# Editing a nanobody against a putative pterin-4-alpha-carbinolamine dehydratase

The target is a putative pterin-4-alpha-carbinolamine dehydratase. Its site is largely helical, bordered by loops and a strand, and mixes hydrophobic and charged side chains.

Target sequence: MDLIHKTCKACEGGTPPLLEREVLEYMKELPEEWQVLDGKKLVKEFLFKDFLRAMAFVDMVADVAESEGHHPDIHIHYNKVQIELMTHAIGGLSENDFIVAAKIGQIQGGLMK

Starting nanobody: QVQLVESGGGLVQPGGSLRLSCAASGFTISDYFMTWVRQAPGKGPEWIADIDKDGDTDRDDSTKGRFTISRDNAKNTLYLQMTSLKPEDTALYYCKALLLDKSEGKLLERYRGPGTQVTVSS

Predicted starting complex, target first:
Amino acid sequence: MDLIHKTCKACEGGTPPLLEREVLEYMKELPEEWQVLDGKKLVKEFLFKDFLRAMAFVDMVADVAESEGHHPDIHIHYNKVQIELMTHAIGGLSENDFIVAAKIGQIQGGLMK
Amino acid sequence: QVQLVESGGGLVQPGGSLRLSCAASGFTISDYFMTWVRQAPGKGPEWIADIDKDGDTDRDDSTKGRFTISRDNAKNTLYLQMTSLKPEDTALYYCKALLLDKSEGKLLERYRGPGTQVTVSS
């Protein structure tokens, strides 16, 4: 799959969450350290050398989220940023969660040093 | 009015060099955390380099040694010197300015320019 070249699509109310098998296939397309929590959330922690770089990352995550119309939960603990993705309308994971995760991964290039 | 305006992009052959400029008005760039970001069509944004108010810089390892961020405080202008350009460097390049209050952990101001296109092709 080529997630970074896809765009998010609205999830209709009757759309089921991704099956466990489908989630595993999408996980292969993401960098290491993304994890699935409770079968419902896609989570990764990003570590930065200082607060300035952490906030610069968060600012760029906001740009991705607005561009895709799909927004993560963002937890900021000084130089640590935890990104959590799920599709609330369906109570679980959709392709959108993985698309946004993949695009967030491109932001962090050298920032995590 | 606050404004960031990038320039210096264009069509360049592989192996070529470009210097991008980001001219700021309405604020003093030396007070801000300044970054260069690029985005190719259909891809997410990529952080390239940053410079803080103390002049400390960082840059992305994938462009290691080829791209250098700098600023000229007298001209209120941020630069990105690019060398040894490759087709994969083709993207829209834009600058961002962030002002942070570290004591309160707050992002006070954020600005972004419209970008300048860099196309590396024969």

All structures and binding outcomes here are computed, not measured. Each trial edits the template, the best nanobody so far, and is compared with it. Numbering is sequential along each chain and follows no antibody scheme.

## Trial 1: K96M, K102Y

Problem: What happens when two lysines in the binder's CDR3 loop become uncharged?

Solution: K96M with K102Y is a far poorer predicted binder. Lys96 forms salt bridges with target Asp59 and Asp63, while Lys102 has no stable partner. The variant cannot be placed reliably, plausibly because methionine cannot form those bridges.

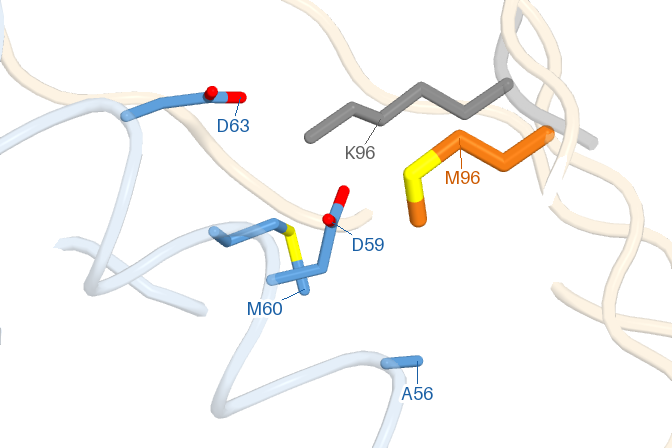
K96M, old side chain gray and new orange, with target Asp59 and Asp63 in blue. These views use one predicted model apiece and draw its polar contacts as dashes; the description keeps to bonds found in a majority of the models.

## Trial 2: K96T

Problem: How does threonine fare at position 96?

Solution: K96T underperforms in silico. Its binding geometry is uncertain, but short, neutral threonine presumably cannot replace lysine's pairing with the target aspartates.

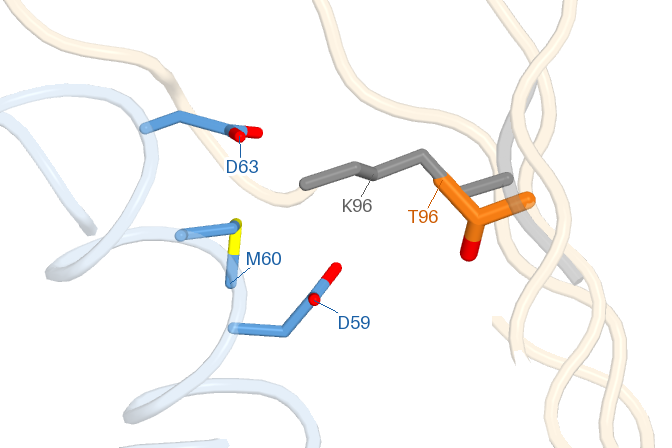
K96T beside target Asp59, Met60 and Asp63.

## Trial 3: D50E, L100Y, R110H

Problem: What does a longer CDR2 acid do alongside two new CDR3 rings?

Solution: D50E, L100Y and R110H are together inferior by the score. The binder shifts, and position 50 exchanges its bridge to target Arg53 for a potentially repulsive place near target Asp50. Tyr100 keeps target Met55 and trades Leu52 for Phe51 and Ile76. His110 lacks arginine's bridges to target Asp59 and Asp63.

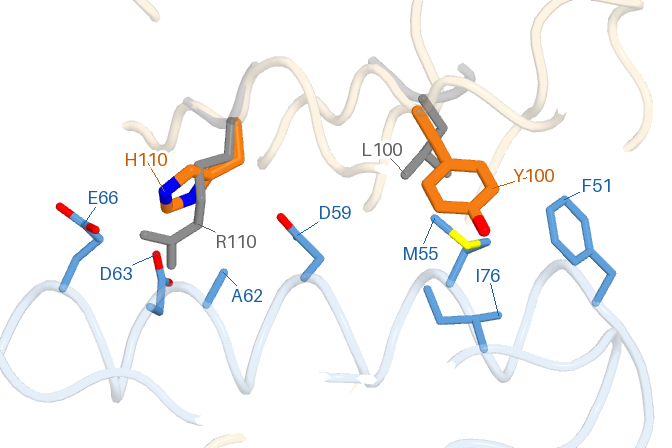
L100Y and R110H near target Phe51, Met55 and Asp59, with the old binder overlaid on the new pose.

## Trial 4: L98F, L107N, R110H

Problem: How does CDR3 respond to replacing two leucines and an arginine?

Solution: With L98F, L107N and R110H, binding is less likely, by the model. Phe98 preserves contact with target Ala56 and Asp59, whereas Asn107 loses a marginal contact. His110 offers target Asp59 a hydrogen bond in place of arginine's salt bridges.

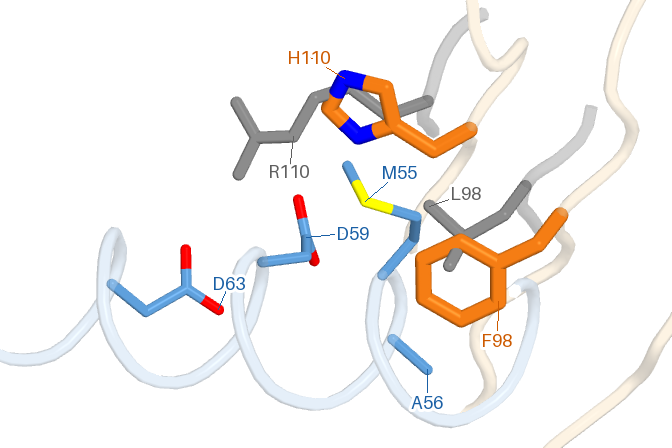
L98F and R110H beside target Ala56, Asp59 and Asp63.

## Trial 5: D52Y, D58L, R110L

Problem: What if three charged residues across CDR2 and CDR3 become neutral?

Solution: D52Y, D58L and R110L greatly underperform in silico, with no dependable placement. In the template, both aspartates pair with target Arg53, and binder Asp58 also with target Lys49. The loss of Arg110's bridges makes their share impossible to separate.

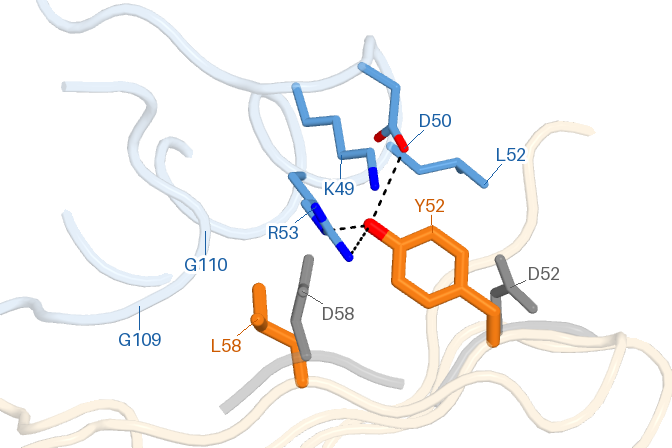
D52Y and D58L near target Lys49 and Arg53.

## Trial 6: D58E, K96S, L98R

Problem: What if a positive charge moves along CDR3 while a CDR2 acid lengthens?

Solution: D58E, K96S and L98R leave the score about level. Ser96 makes no lasting contact, but Arg98 now bridges to target Asp59, possibly compensating. Glu58 retains the bridge to target Lys49 but not Arg53. The template stays.

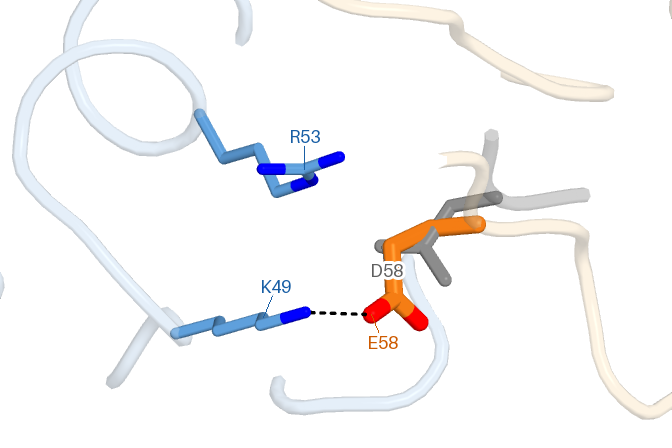
D58E beside target Lys49 and Arg53.

## Trial 7: S30G, K96T

Problem: How does threonine at 96 fare with a glycine in CDR1?

Solution: S30G with K96T is a poorer predicted binder. Ser30 has no regular partner, so losing Lys96's bridges probably explains the result, as with K96T alone. The geometry is again unresolved.

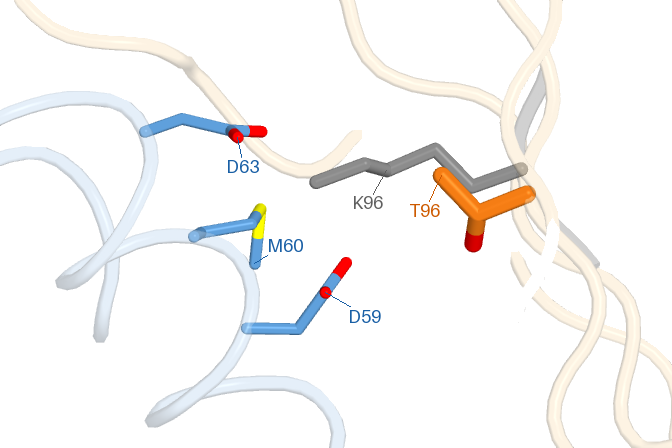
K96T near target Asp59, Met60 and Asp63.

## Trial 8: K102W, R110Y

Problem: What follows when aromatics replace two CDR3 positive charges?

Solution: K102W and R110Y make binding much less likely, by the model. No trustworthy arrangement emerges, perhaps because tyrosine cannot reproduce arginine's charge pairing with the target aspartates.

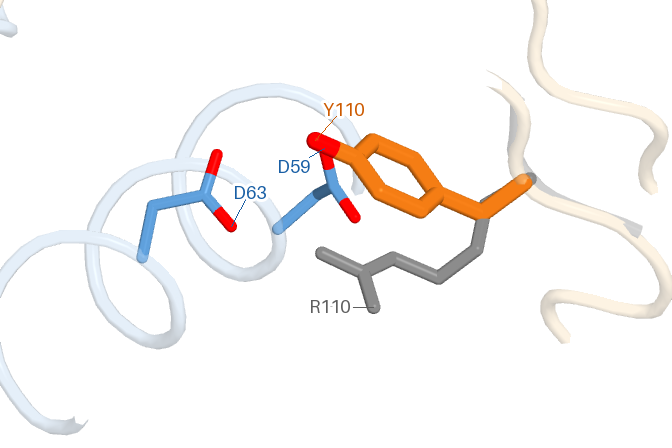
R110Y near target Asp59 and Asp63, overlaid on the earlier pose.

## Trial 9: D50Y, K102M, R110I

Problem: How do more hydrophobic residues suit these CDR2 and CDR3 positions?

Solution: D50Y, K102M and R110I are far inferior by the score. They remove the charges behind bridges to target Arg53, Asp59 and Asp63, and the modelled placement becomes unreliable.

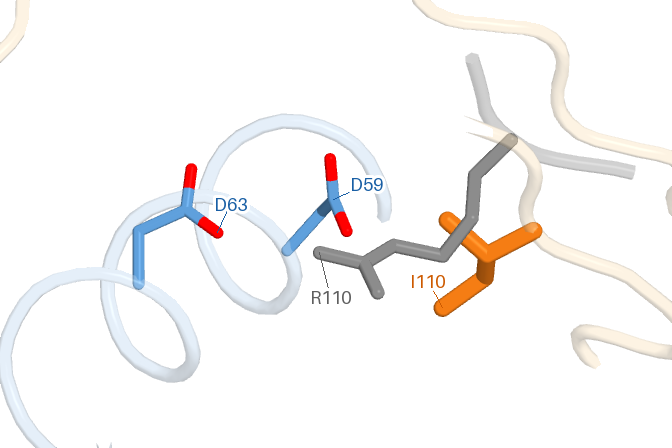
R110I beside target Asp59 and Asp63.

## Trial 10: K106I, R110L

Problem: What do two branched aliphatic residues do in CDR3?

Solution: K106I with R110L underperforms in silico. Position 106 has no steady partner before or after. Leu110 still rests against target Asp59 but forms no salt bridge, suggesting that packing alone is insufficient here.

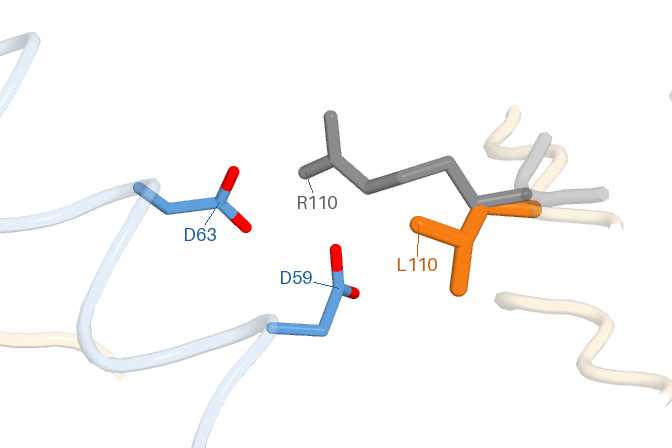
R110L near target Asp59 and Asp63.

## Trial 11: L98S

Problem: What if CDR3's Leu98 becomes small and polar?

Solution: L98S yields a much poorer predicted binder. Leucine lies against target Ala56 and Asp59. Serine probably leaves that space unfilled, although the variant's geometry is too uncertain to show it.

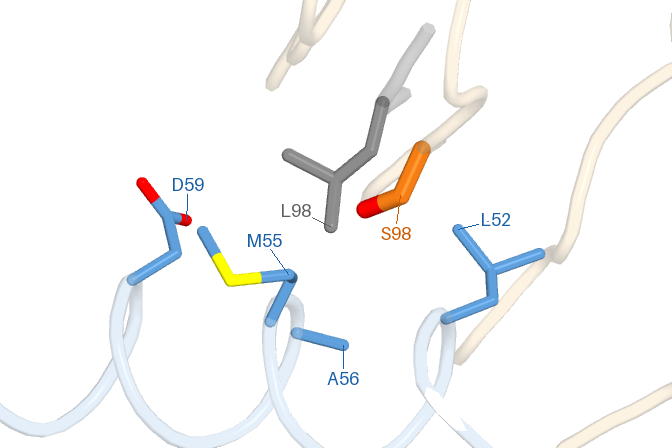
L98S among target Leu52, Met55, Ala56 and Asp59.

## Trial 12: G105L

Problem: What if CDR3's Gly105 acquires a side chain?

Solution: G105L yields a far better predicted binder. Glycine only grazes target Phe51, whereas leucine nestles against target Phe51, Ile76 and Tyr78. Burying this hydrophobic patch likely outweighs a lost bridge between binder Asp52 and target Arg53. G105L enters the template.

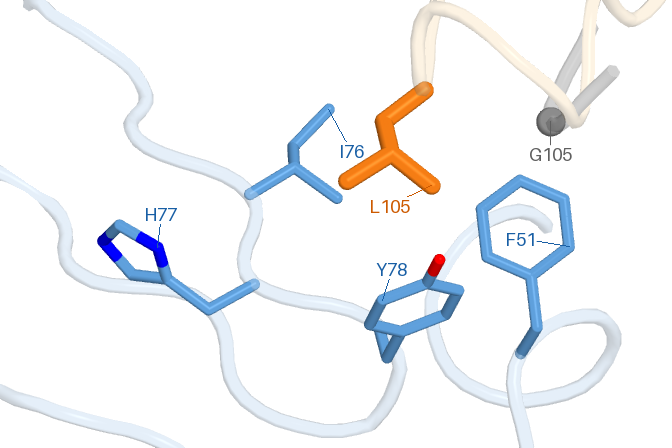
G105L among target Phe51, Ile76 and Tyr78.

## Trial 13: L98I, K106V, R110E

Problem: How does CDR3 take a charge reversal and two beta-branched residues?

Solution: L98I, K106V and R110E are far inferior by the score. Glu110 puts negative charge beside target Asp59, probably turning attraction into repulsion. Ile98 touches target Ala56 instead of Asp59, and Val106 loses a faint contact with target Met55.

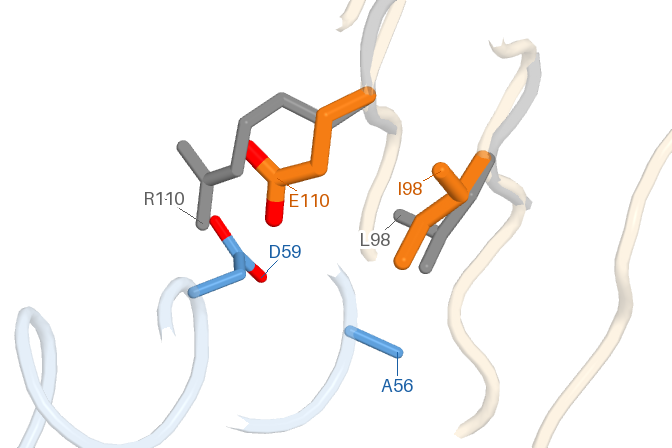
R110E and L98I near target Ala56 and Asp59, with the old binder overlaid on the new pose.

## Trial 14: K96M

Problem: With Leu105 present, what does methionine alone do at 96?

Solution: K96M greatly underperforms in silico, leaving no well-defined complex. Methionine approximates lysine's size without its charge, which points to the bridges with target Asp59 and Asp63 as the cause.

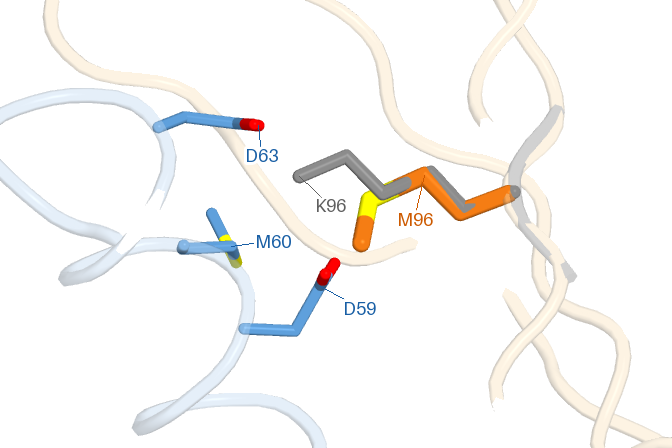
K96M near target Asp59 and Asp63, overlaid on the earlier pose.

## Trial 15: D50E, K102Y

Problem: What comes of pairing a longer CDR2 acid with a CDR3 tyrosine?

Solution: D50E with K102Y is superior by the score. Glu50 keeps the bridge to target Arg53. Lys102 by now touches target Phe51, and tyrosine adds target Leu52, a plausible source of the gain, though neither edit is isolated. Both carry forward.

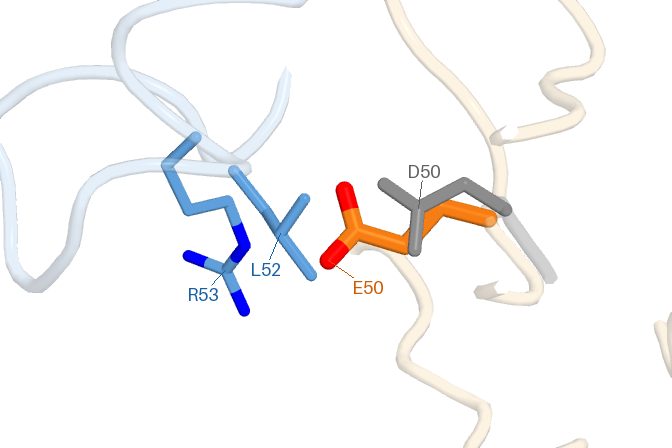
D50E beside target Leu52 and Arg53.

## Trial 16: E50D, Y102V, R110K

Problem: What if Asp50 returns while CDR3 takes valine and lysine?

Solution: E50D, Y102V and R110K make binding far less likely, by the model. Binder Asp50 still pairs with target Arg53, but Val102 loses target Phe51 and Leu52. Lys110, lacking arginine's broad charged tip, bridges to target Asp59 but not Asp63.

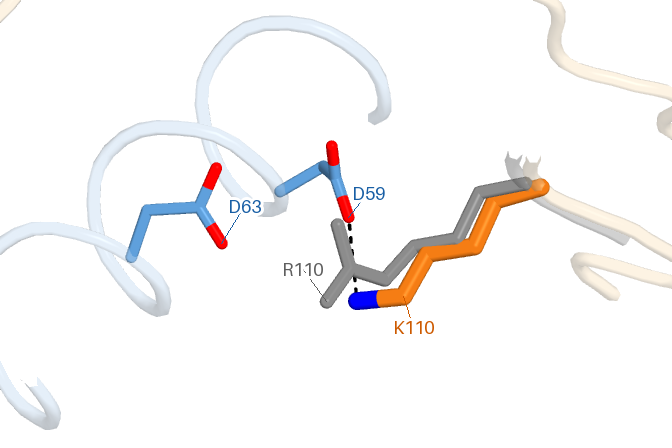
R110K near target Asp59 and Asp63, with the old binder overlaid on the new pose.

## Trial 17: M34L, E50D, D58Y

Problem: What if Asp50 returns with a CDR1 leucine and a CDR2 tyrosine?

Solution: M34L, E50D and D58Y outperform the template in silico. Tyr58 replaces salt bridges with a hydrogen bond to target Lys49 and packing against target Arg53, whose bridge to position 50 persists. Position 34 has no steady target partner either way. Credit cannot be divided, and all three carry forward.

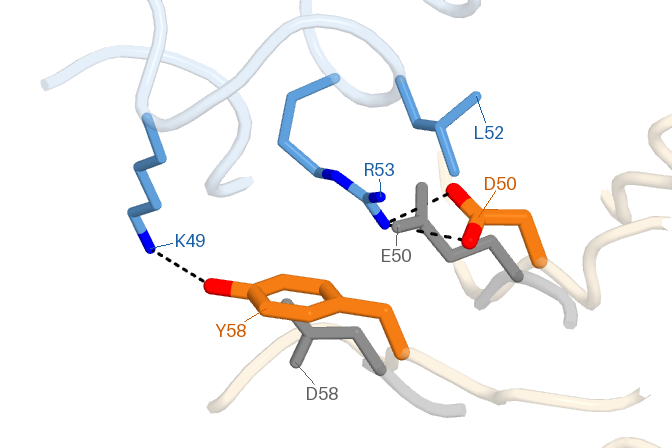
D58Y and E50D near target Lys49, Leu52 and Arg53.

## Trial 18: F33T, L105M

Problem: How do a smaller CDR1 residue and a more flexible CDR3 side chain fare?

Solution: F33T with L105M is a poorer predicted binder. Thr33 keeps target Leu52 but loses Ala56, while Met105 adds target His77 to Phe51 and Tyr78. Reduced packing at 33 may contribute, as may Tyr58's lost hydrogen bond to target Lys49.

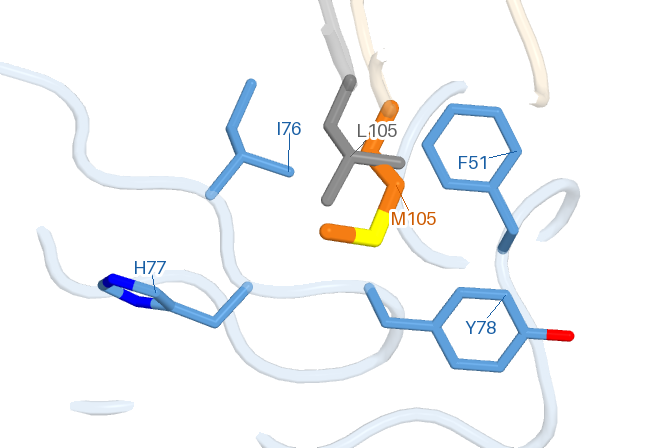
L105M among target Phe51, His77 and Tyr78.

## The final design: M34L, D58Y, K102Y, G105L

The best design, from trial 17, is a far better predicted binder than the start, with a confidently modelled interface.

Final sequence: QVQLVESGGGLVQPGGSLRLSCAASGFTISDYFLTWVRQAPGKGPEWIADIDKDGDTYRDDSTKGRFTISRDNAKNTLYLQMTSLKPEDTALYYCKALLLDYSELKLLERYRGPGTQVTVSS

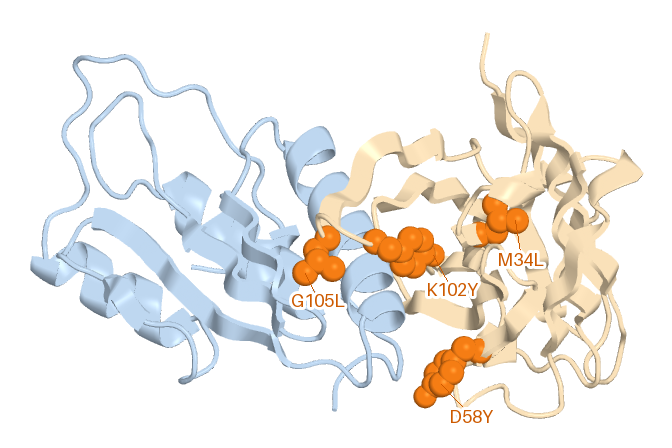
The final complex, target pale blue and binder pale orange, with side chains differing from the start as orange spheres.

## What this target wants

The predictions favor Lys96 and Arg110 opposite target Asp59 and Asp63, with a substantial side chain such as leucine at 98. They also favor hydrophobic bulk around target Phe51, supplied by Leu105 and probably Tyr102. Facing target Lys49 and Arg53, the preferred combination is an acid at binder position 50 and tyrosine at 58.

Binder Phe33 covers target Leu52 and Ala56. Framework residues Val37, Pro45 and Trp47, never edited, lie against target Met60.

The predictions argue against serine at 98, against removing the charge at 96 without a nearby replacement, and against replacing Arg110. Every variant lacking that arginine underperforms in silico, although each carries other edits too.